The target is diphthamide biosynthesis protein 3.

Target sequence: MAYILEDYDEVDIEQMEYSKGKGIFTYPCPCGDRFEISIEELLNGEEIATCPSCSLIIKVNYLPEDLDKYALIQEEISVQSIFGV

Starting antibody Fv, numbered sequentially along each chain: VH: EVQLQESGPSLVKPSQTLSLTCSVTGDSVSSIAWSWIRKFPGNKLEYMGYINMNGNTNYHPSLKSRISITRDTSKNQYYLQLNSVTTEDTATYYCASGPLAVWGAGTTVTVSS VL: DIVLTQSPATLSVTPGDSVSLSCRASQSVGQKLHWYQQKSHESPRLLIKYVSIRESGIPSRFSGSGSGTDFTLSINSVETEDFGMYFCQQRSSSPSTFGGGTKLEIK

Computed backbone of the complex, before any changes:
Amino acid sequence: MAYILEDYDEVDIEQMEYSKGKGIFTYPCPCGDRFEISIEELLNGEEIATCPSCSLIIKVNYLPEDLDKYALIQEEISVQSIFGV
Amino acid sequence: EVQLQESGPSLVKPSQTLSLTCSVTGDSVSSIAWSWIRKFPGNKLEYMGYINMNGNTNYHPSLKSRISITRDTSKNQYYLQLNSVTTEDTATYYCASGPLAVWGAGTTVTVSS
Amino acid sequence: DIVLTQSPATLSVTPGDSVSLSCRASQSVGQKLHWYQQKSHESPRLLIKYVSIRESGIPSRFSGSGSGTDFTLSINSVETEDFGMYFCQQRSSSPSTFGGGTKLEIK
């Protein structure tokens, strides 16, 4: 899959901050807020983190095995899985 | 590169279980999430549910009591089972990658006596 | 469930015309709005993801815009191969839902 890189940046998942309580990865947005993508979204094959305050986006680069250590956290505390049903 | 193909019966009787198979080539069935979508007569699309990389599932609430999505990594396939079908389940059924970038060709299932 | 209302239901145009298709959400979906094309006897094809990102292989005459609840798919200079159904989809809230579609047909 090819992206038009001139419209948005790519970020490796290890550059993102993970919030264990919320199950989300975040990264600084130029608007002053943070891009967000959840572990559930990544497990579903999503690659785009969106900003809750503006229309900017970033592509998150990761391999399936990068998610392994985070997948168990989703099953331990699952407020987010309840809302995903 | 990734290709999906649905297979299963084209005719199912009311009250029976509809069982469909999606065969995946070009990627492992365990490496990303996989979805089932159906299109009713009249061009209405319904997102039925998915199975994620961990094998966890998420189903449309209206189907939750009747639907099951499973996978078999050794065959590189995933499956739809829909129990207790009625004529309202008549539709074209598609398998697709989780973010719906790649779709199968679709299989039309008629539920009729 | 988030309802996506597409308008118009049918759009009759001549090749070369430029058109805009509307998708309106019953509540905000942020940027998690996607567009599909389905031609007769084919499966759906992803055109635009996340409002404005063209999928690989999609011609530049397709573009998307909008935010929140109001979204537009634009086709600049419609070609004969573009006729068919167009659907929007939200993946912001479970269950994911599709709009009712717009049929693009030859005048």

The structures and binding effects described here all come from computation and are not laboratory measurements.

## Heavy Pro99Asn

What happens when heavy Pro99, in CDR-H3, becomes a polar asparagine?

Prediction: Predicted affinity is lower. The proline rests against target Gly45, whereas the asparagine forms a backbone-to-backbone hydrogen bond with target Asn44 in a shifted pose. That bond apparently does not make up for the ring's fit or stiffness. The starting design remains the baseline, the best design so far.

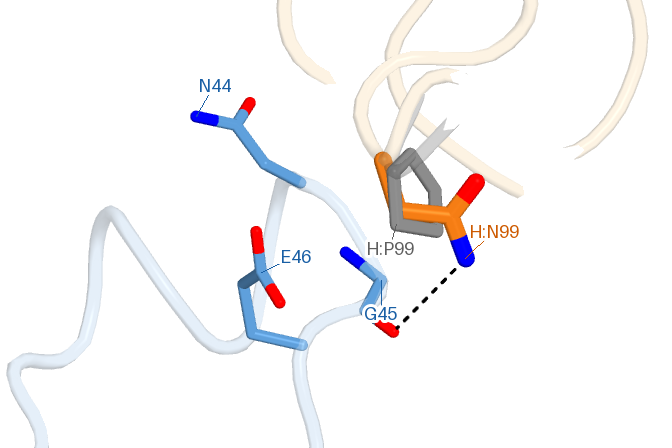
Heavy Pro99Asn near target Asn44, Gly45 and Glu46, with the old side chain gray, the new one orange and target residues blue. Each close-up shows one of several predicted models, with close polar atoms joined by dashes; the discussion ignores those that don't recur across predictions.

## Light Lys32Asn

How does the candidate fare with light Lys32Asn, in CDR-L1?

Prediction: Predicted affinity is much lower, and the baseline stays. Lys32 forms a salt bridge with Glu41 on a target helix. With the shorter, neutral asparagine, no reliable binding pose emerges, suggesting that this charge pair helps anchor the antibody.

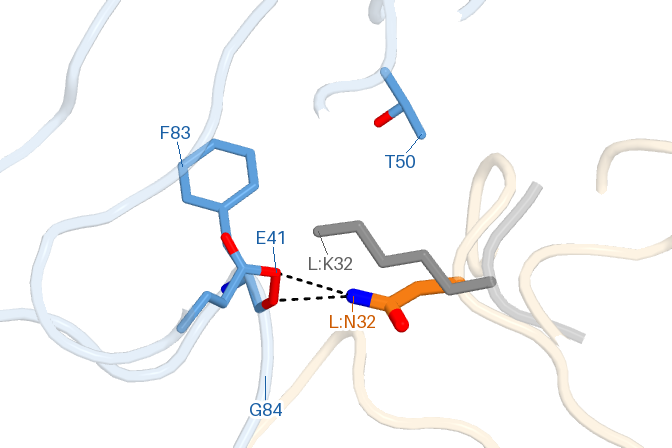
Light Lys32Asn with target Glu41, Thr50, Phe83 and Gly84.

## Heavy Asn52Met and light Ile53Glu

What follows from pairing heavy Asn52Met in CDR-H2 with light Ile53Glu in CDR-L2?

Prediction: The pair gives far lower predicted affinity and is dropped. In the baseline, Asn52 lies against target Leu43, and Ile53 against target Tyr8, Ile48 and Ile57. The candidate has no dependable pose. A charge on that hydrophobic patch could be costly, as could methionine's length, but the effects cannot be separated.

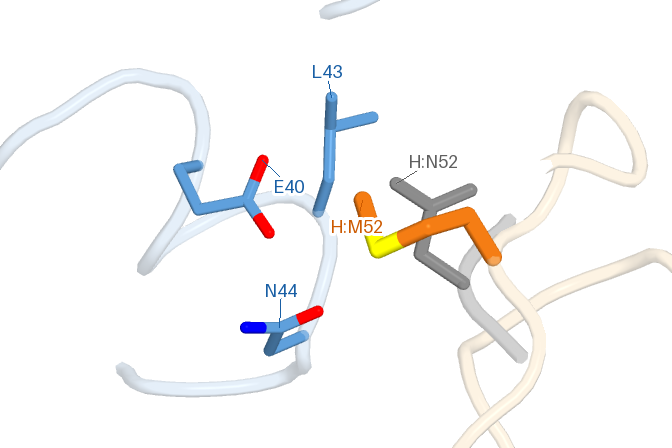
Heavy Asn52Met, overlaid on the earlier pose, with target Glu40, Leu43 and Asn44.

## Heavy Ile32Asn

What does heavy Ile32Asn do in CDR-H1?

Prediction: Predicted affinity is higher, and this candidate becomes the baseline. The isoleucine has no consistent target contact, and the asparagine only grazes target Gly45. The pose shifts, however: heavy Asn52 gains a hydrogen bond to target Glu40, while heavy Met53 leaves target Leu67. The benefit is probably indirect, arising from how the loops settle.

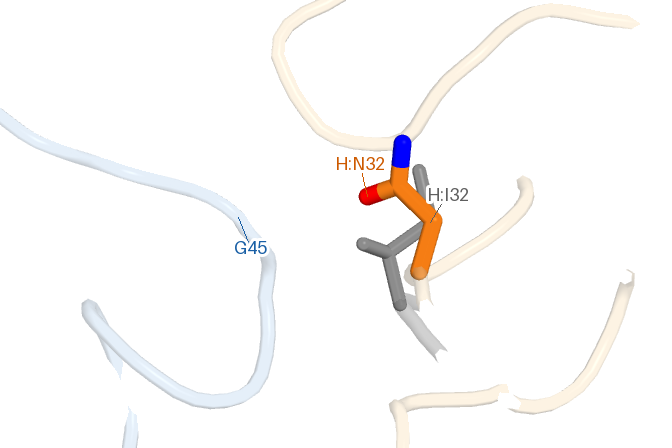
Heavy Ile32Asn beside target Gly45.

## Heavy Ala33Phe and Asn52Arg

How do two larger side chains fare, with heavy Ala33Phe in CDR-H1 and heavy Asn52Arg?

Prediction: Together they leave predicted affinity much lower, so neither is kept. Ala33 sits against target Asn44, while Asn52 bonds to target Glu40 and touches Leu43. No trustworthy pose remains. Crowding against this helix is plausible, though either swap could be responsible.

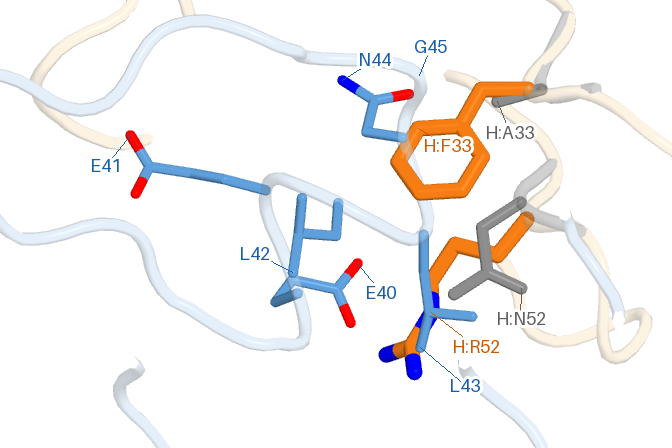
Heavy Ala33Phe and Asn52Arg, overlaid on the earlier pose, with target Glu40 through Gly45.

## Heavy Asn52Arg

And what does heavy Asn52Arg do alone?

Prediction: Predicted affinity is again far lower, and the baseline holds. Arginine could in principle pair with target Glu40, yet it replaces asparagine's hydrogen bond and Leu43 contact without yielding a credible pose. The site may need a compact residue. Since this swap is damaging by itself, the previous candidate says little about Phe33.

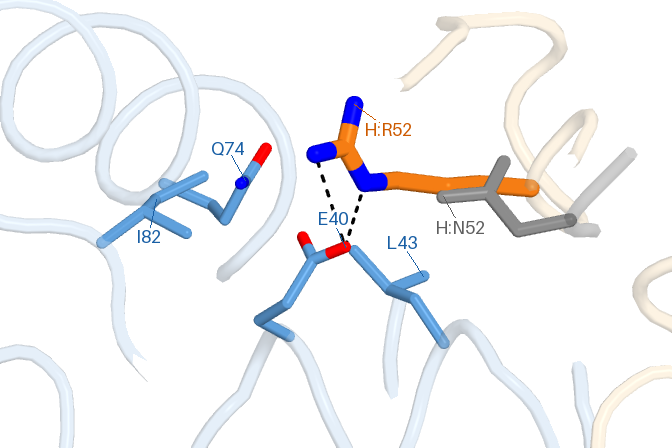
Heavy Asn52Arg with target Glu40, Leu43, Gln74 and Ile82.

## Heavy Pro99Asn with Asn32 present

What does heavy Pro99Asn do now that the baseline carries heavy Asn32?

Prediction: This time predicted affinity is much lower, and proline stays. Its packing against target Gly45 gives way to glancing contact with Asn44 and Gly45, and heavy Asn52 loses its bond to target Glu40. Both backgrounds suggest that the rigid ring suits this spot, where the target helix ends in a loop.

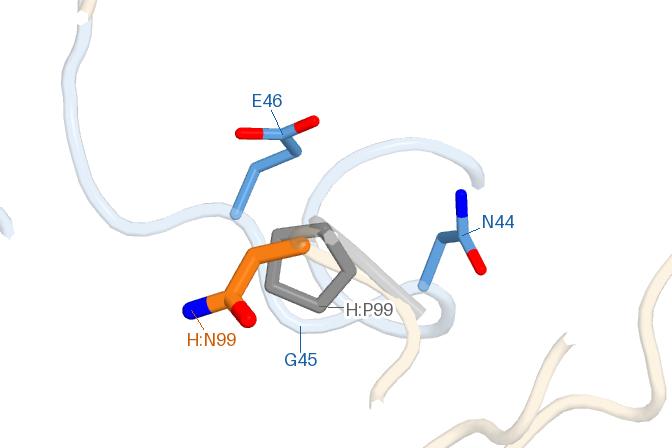
Heavy Pro99Asn with target Asn44, Gly45 and Glu46.

## Light Tyr50Phe and Ile53Gly

What comes of trimming CDR-L2 with light Tyr50Phe and Ile53Gly?

Prediction: Predicted affinity ends up far lower, and both swaps are discarded. Tyr50 hydrogen-bonds to target Glu46 and lies against Ile48 and Thr50, while Ile53 covers target Tyr8 and Ile57. Phenylalanine lacks the hydroxyl and glycine lacks a side chain. Either loss might explain why no reliable pose is found.

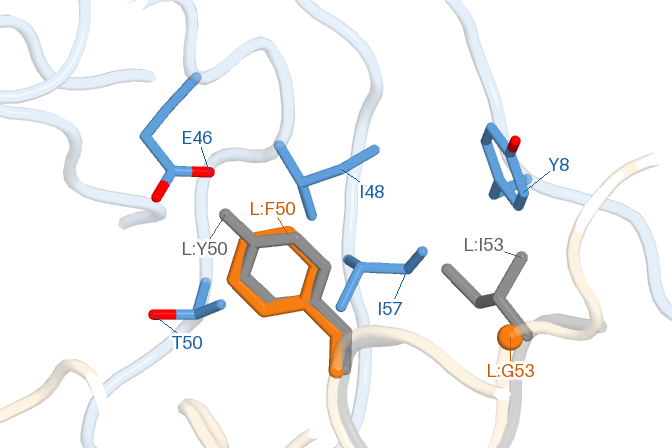
Light Tyr50Phe and Ile53Gly, overlaid on the earlier pose, with target Tyr8, Glu46, Ile48, Thr50 and Ile57.

## Light Arg91Leu

What is the effect of light Arg91Leu, in CDR-L3?

Prediction: The swap brings much lower predicted affinity and is not retained. Arginine forms a salt bridge with target Glu46, which leucine merely brushes. The bond from heavy Asn52 to target Glu40 also disappears. A hydrophobic side chain seems a poor partner for this acidic loop residue.

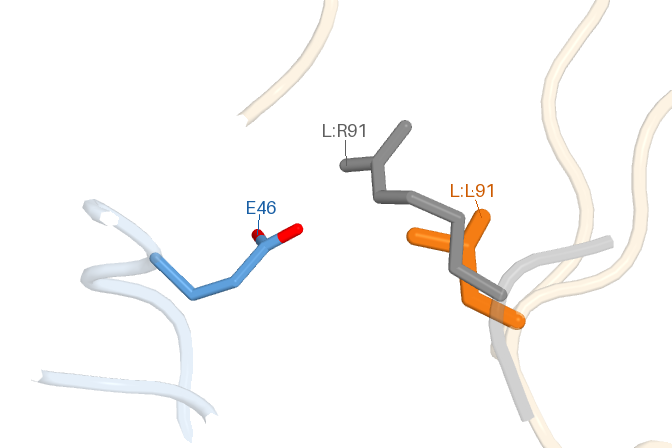
Light Arg91Leu beside target Glu46.

## Light Lys32His and Arg91Met

How does the antibody respond to light Lys32His together with light Arg91Met?

Prediction: Predicted affinity is far lower, leaving the baseline in place. The salt bridges to target Glu41 and Glu46 vanish, and the antibody adopts a different pose. His32 hydrogen-bonds to target Tyr27 and presses against it and Pro28, while Met91 makes a backbone hydrogen bond to target Arg34. Histidine is mostly neutral and methionine uncharged, so the result fits the idea that positive charges hold the original pose.

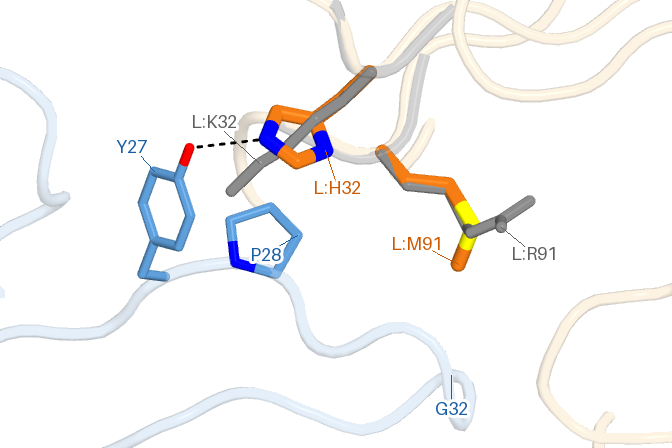
Light Lys32His and Arg91Met, with the old binder overlaid on the new pose, near target Tyr27, Pro28 and Gly32.

## Heavy Ala33Asp

What if heavy Ala33 becomes aspartate?

Prediction: With Ala33Asp, predicted affinity is much lower, so the baseline is unchanged. Alanine's methyl group sits against target Asn44, and with aspartate the model cannot place the antibody reliably. Added bulk and a negative charge near the target's glutamates may both contribute.

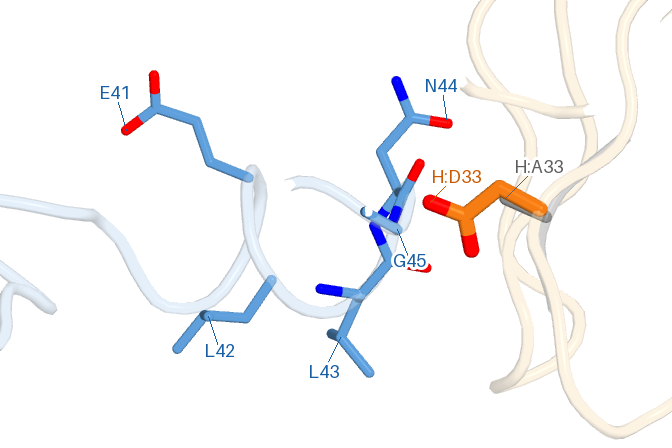
Heavy Ala33Asp, overlaid on the earlier pose, with target Glu41 through Gly45.

## Heavy Ala33Gly

What if the same position takes glycine?

Prediction: Heavy Ala33Gly gives higher predicted affinity and joins the baseline. Alanine's packing against target Asn44 becomes light contact with Leu43, Asn44 and Gly45, and heavy Pro99 now also rests against target Glu46. Removing the methyl may let the helix end nestle closer, which would also fit the aspartate result.

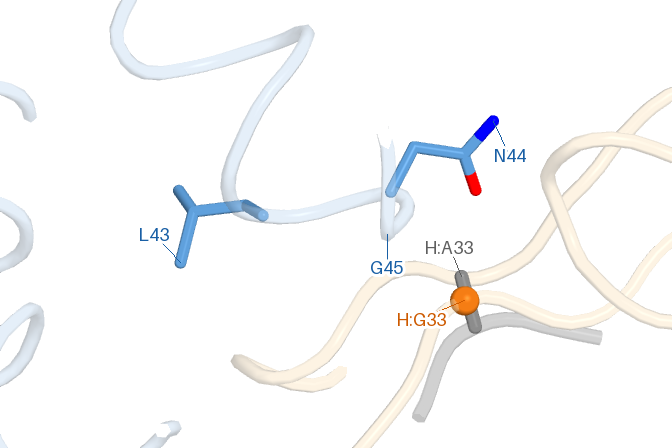
Heavy Ala33Gly with target Leu43, Asn44 and Gly45.

## Heavy Tyr50Leu and light Ser96His

What happens when heavy Tyr50Leu in CDR-H2 accompanies light Ser96His in CDR-L3?

Prediction: Predicted affinity is higher, and both swaps carry forward. The tyrosine hydrogen-bonds to target Glu40 and lies against Glu40, Asn44 and Val85, whereas leucine keeps only the Asn44 contact. Ser96 skims target Val85, but histidine has no lasting contact. The pose shifts, and heavy Asn52 loses its Glu40 bond too. These contacts do not explain the gain, and neither swap can be credited alone.

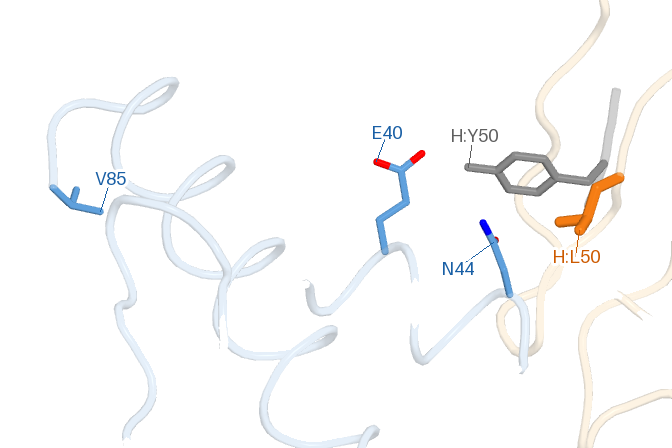
Heavy Tyr50Leu with target Glu40, Asn44 and Val85.

## Heavy Leu50Gln

How does a polar side chain compare here, with heavy Leu50Gln?

Prediction: Predicted affinity is about the same, and the baseline keeps leucine. Glutamine touches target Asn44 more faintly, while heavy Gly98 gains a backbone hydrogen bond to that residue. The changes may offset each other, and the position does not appear to require a hydrophobic side chain.

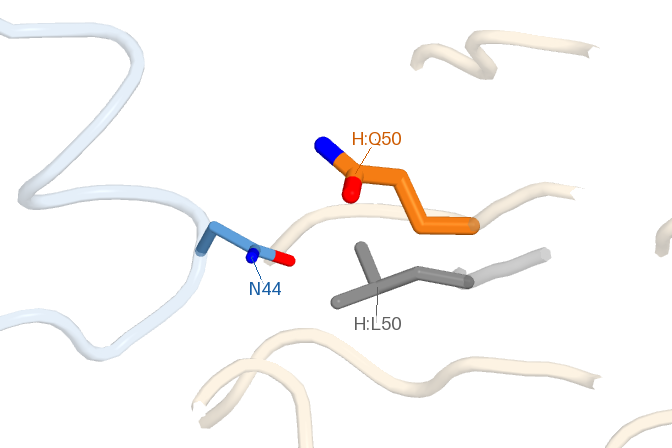
Heavy Leu50Gln beside target Asn44.

## Light Ile53Val

What does shortening light Ile53 to valine do?

Prediction: Ile53Val leaves predicted affinity essentially unchanged and is not adopted. Valine still meets target Tyr8 but no longer reaches Ile57. A branched hydrophobic residue against Tyr8 may therefore be enough.

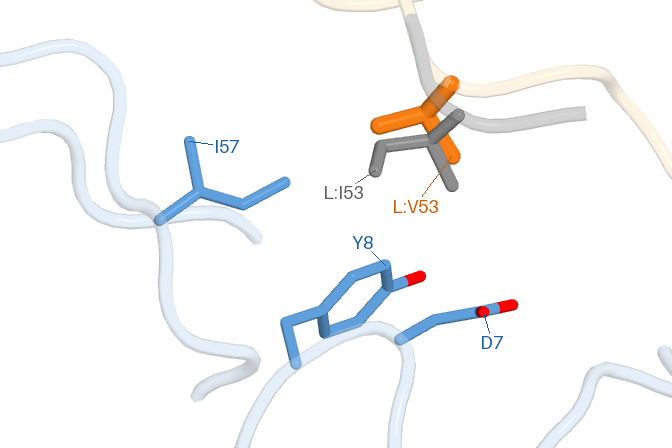
Light Ile53Val with target Asp7, Tyr8 and Ile57.

## What this target wants

The best design carries heavy Ile32Asn, Ala33Gly and Tyr50Leu, plus light Ser96His. Its predicted affinity is much higher than the starting design's, and its interface is modelled with confidence.

Final sequence: VH: EVQLQESGPSLVKPSQTLSLTCSVTGDSVSSNGWSWIRKFPGNKLEYMGLINMNGNTNYHPSLKSRISITRDTSKNQYYLQLNSVTTEDTATYYCASGPLAVWGAGTTVTVSS VL: DIVLTQSPATLSVTPGDSVSLSCRASQSVGQKLHWYQQKSHESPRLLIKYVSIRESGIPSRFSGSGSGTDFTLSINSVETEDFGMYFCQQRSSSPHTFGGGTKLEIK

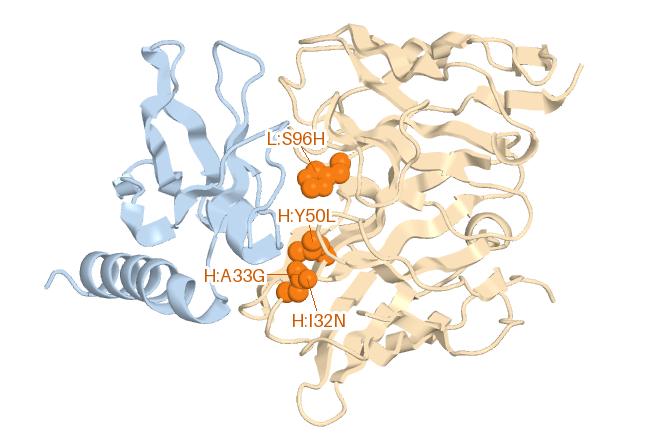
The final complex, with the target pale blue, the binder pale orange and side chains that differ from the start as orange spheres.

On the light chain, the predictions favor long, positive side chains at 32 and 91, where lysine pairs with target Glu41 and arginine with Glu46. They also favor keeping Tyr50 against target Glu46, Ile48 and Thr50, and isoleucine or valine at 53 against target Tyr8. Tyr50 is only changed alongside another swap, so its individual importance is less certain.

On the heavy chain, they favor a close fit around target Leu43 to Glu46: glycine at 33, compact asparagine at 52 and rigid proline at 99. Asparagine at 32 seems to help indirectly, and leucine or glutamine serves at 50. Met53, untested here, bonds backbone to backbone with target Leu43 and rests against Leu43, Tyr62 and Pro64. Hydrogen bonds to target Glu40 appear dispensable.

The predictions argue against neutralizing either light-chain salt bridge, replacing heavy Pro99 with asparagine, or placing bulky or charged side chains at heavy 33 and 52.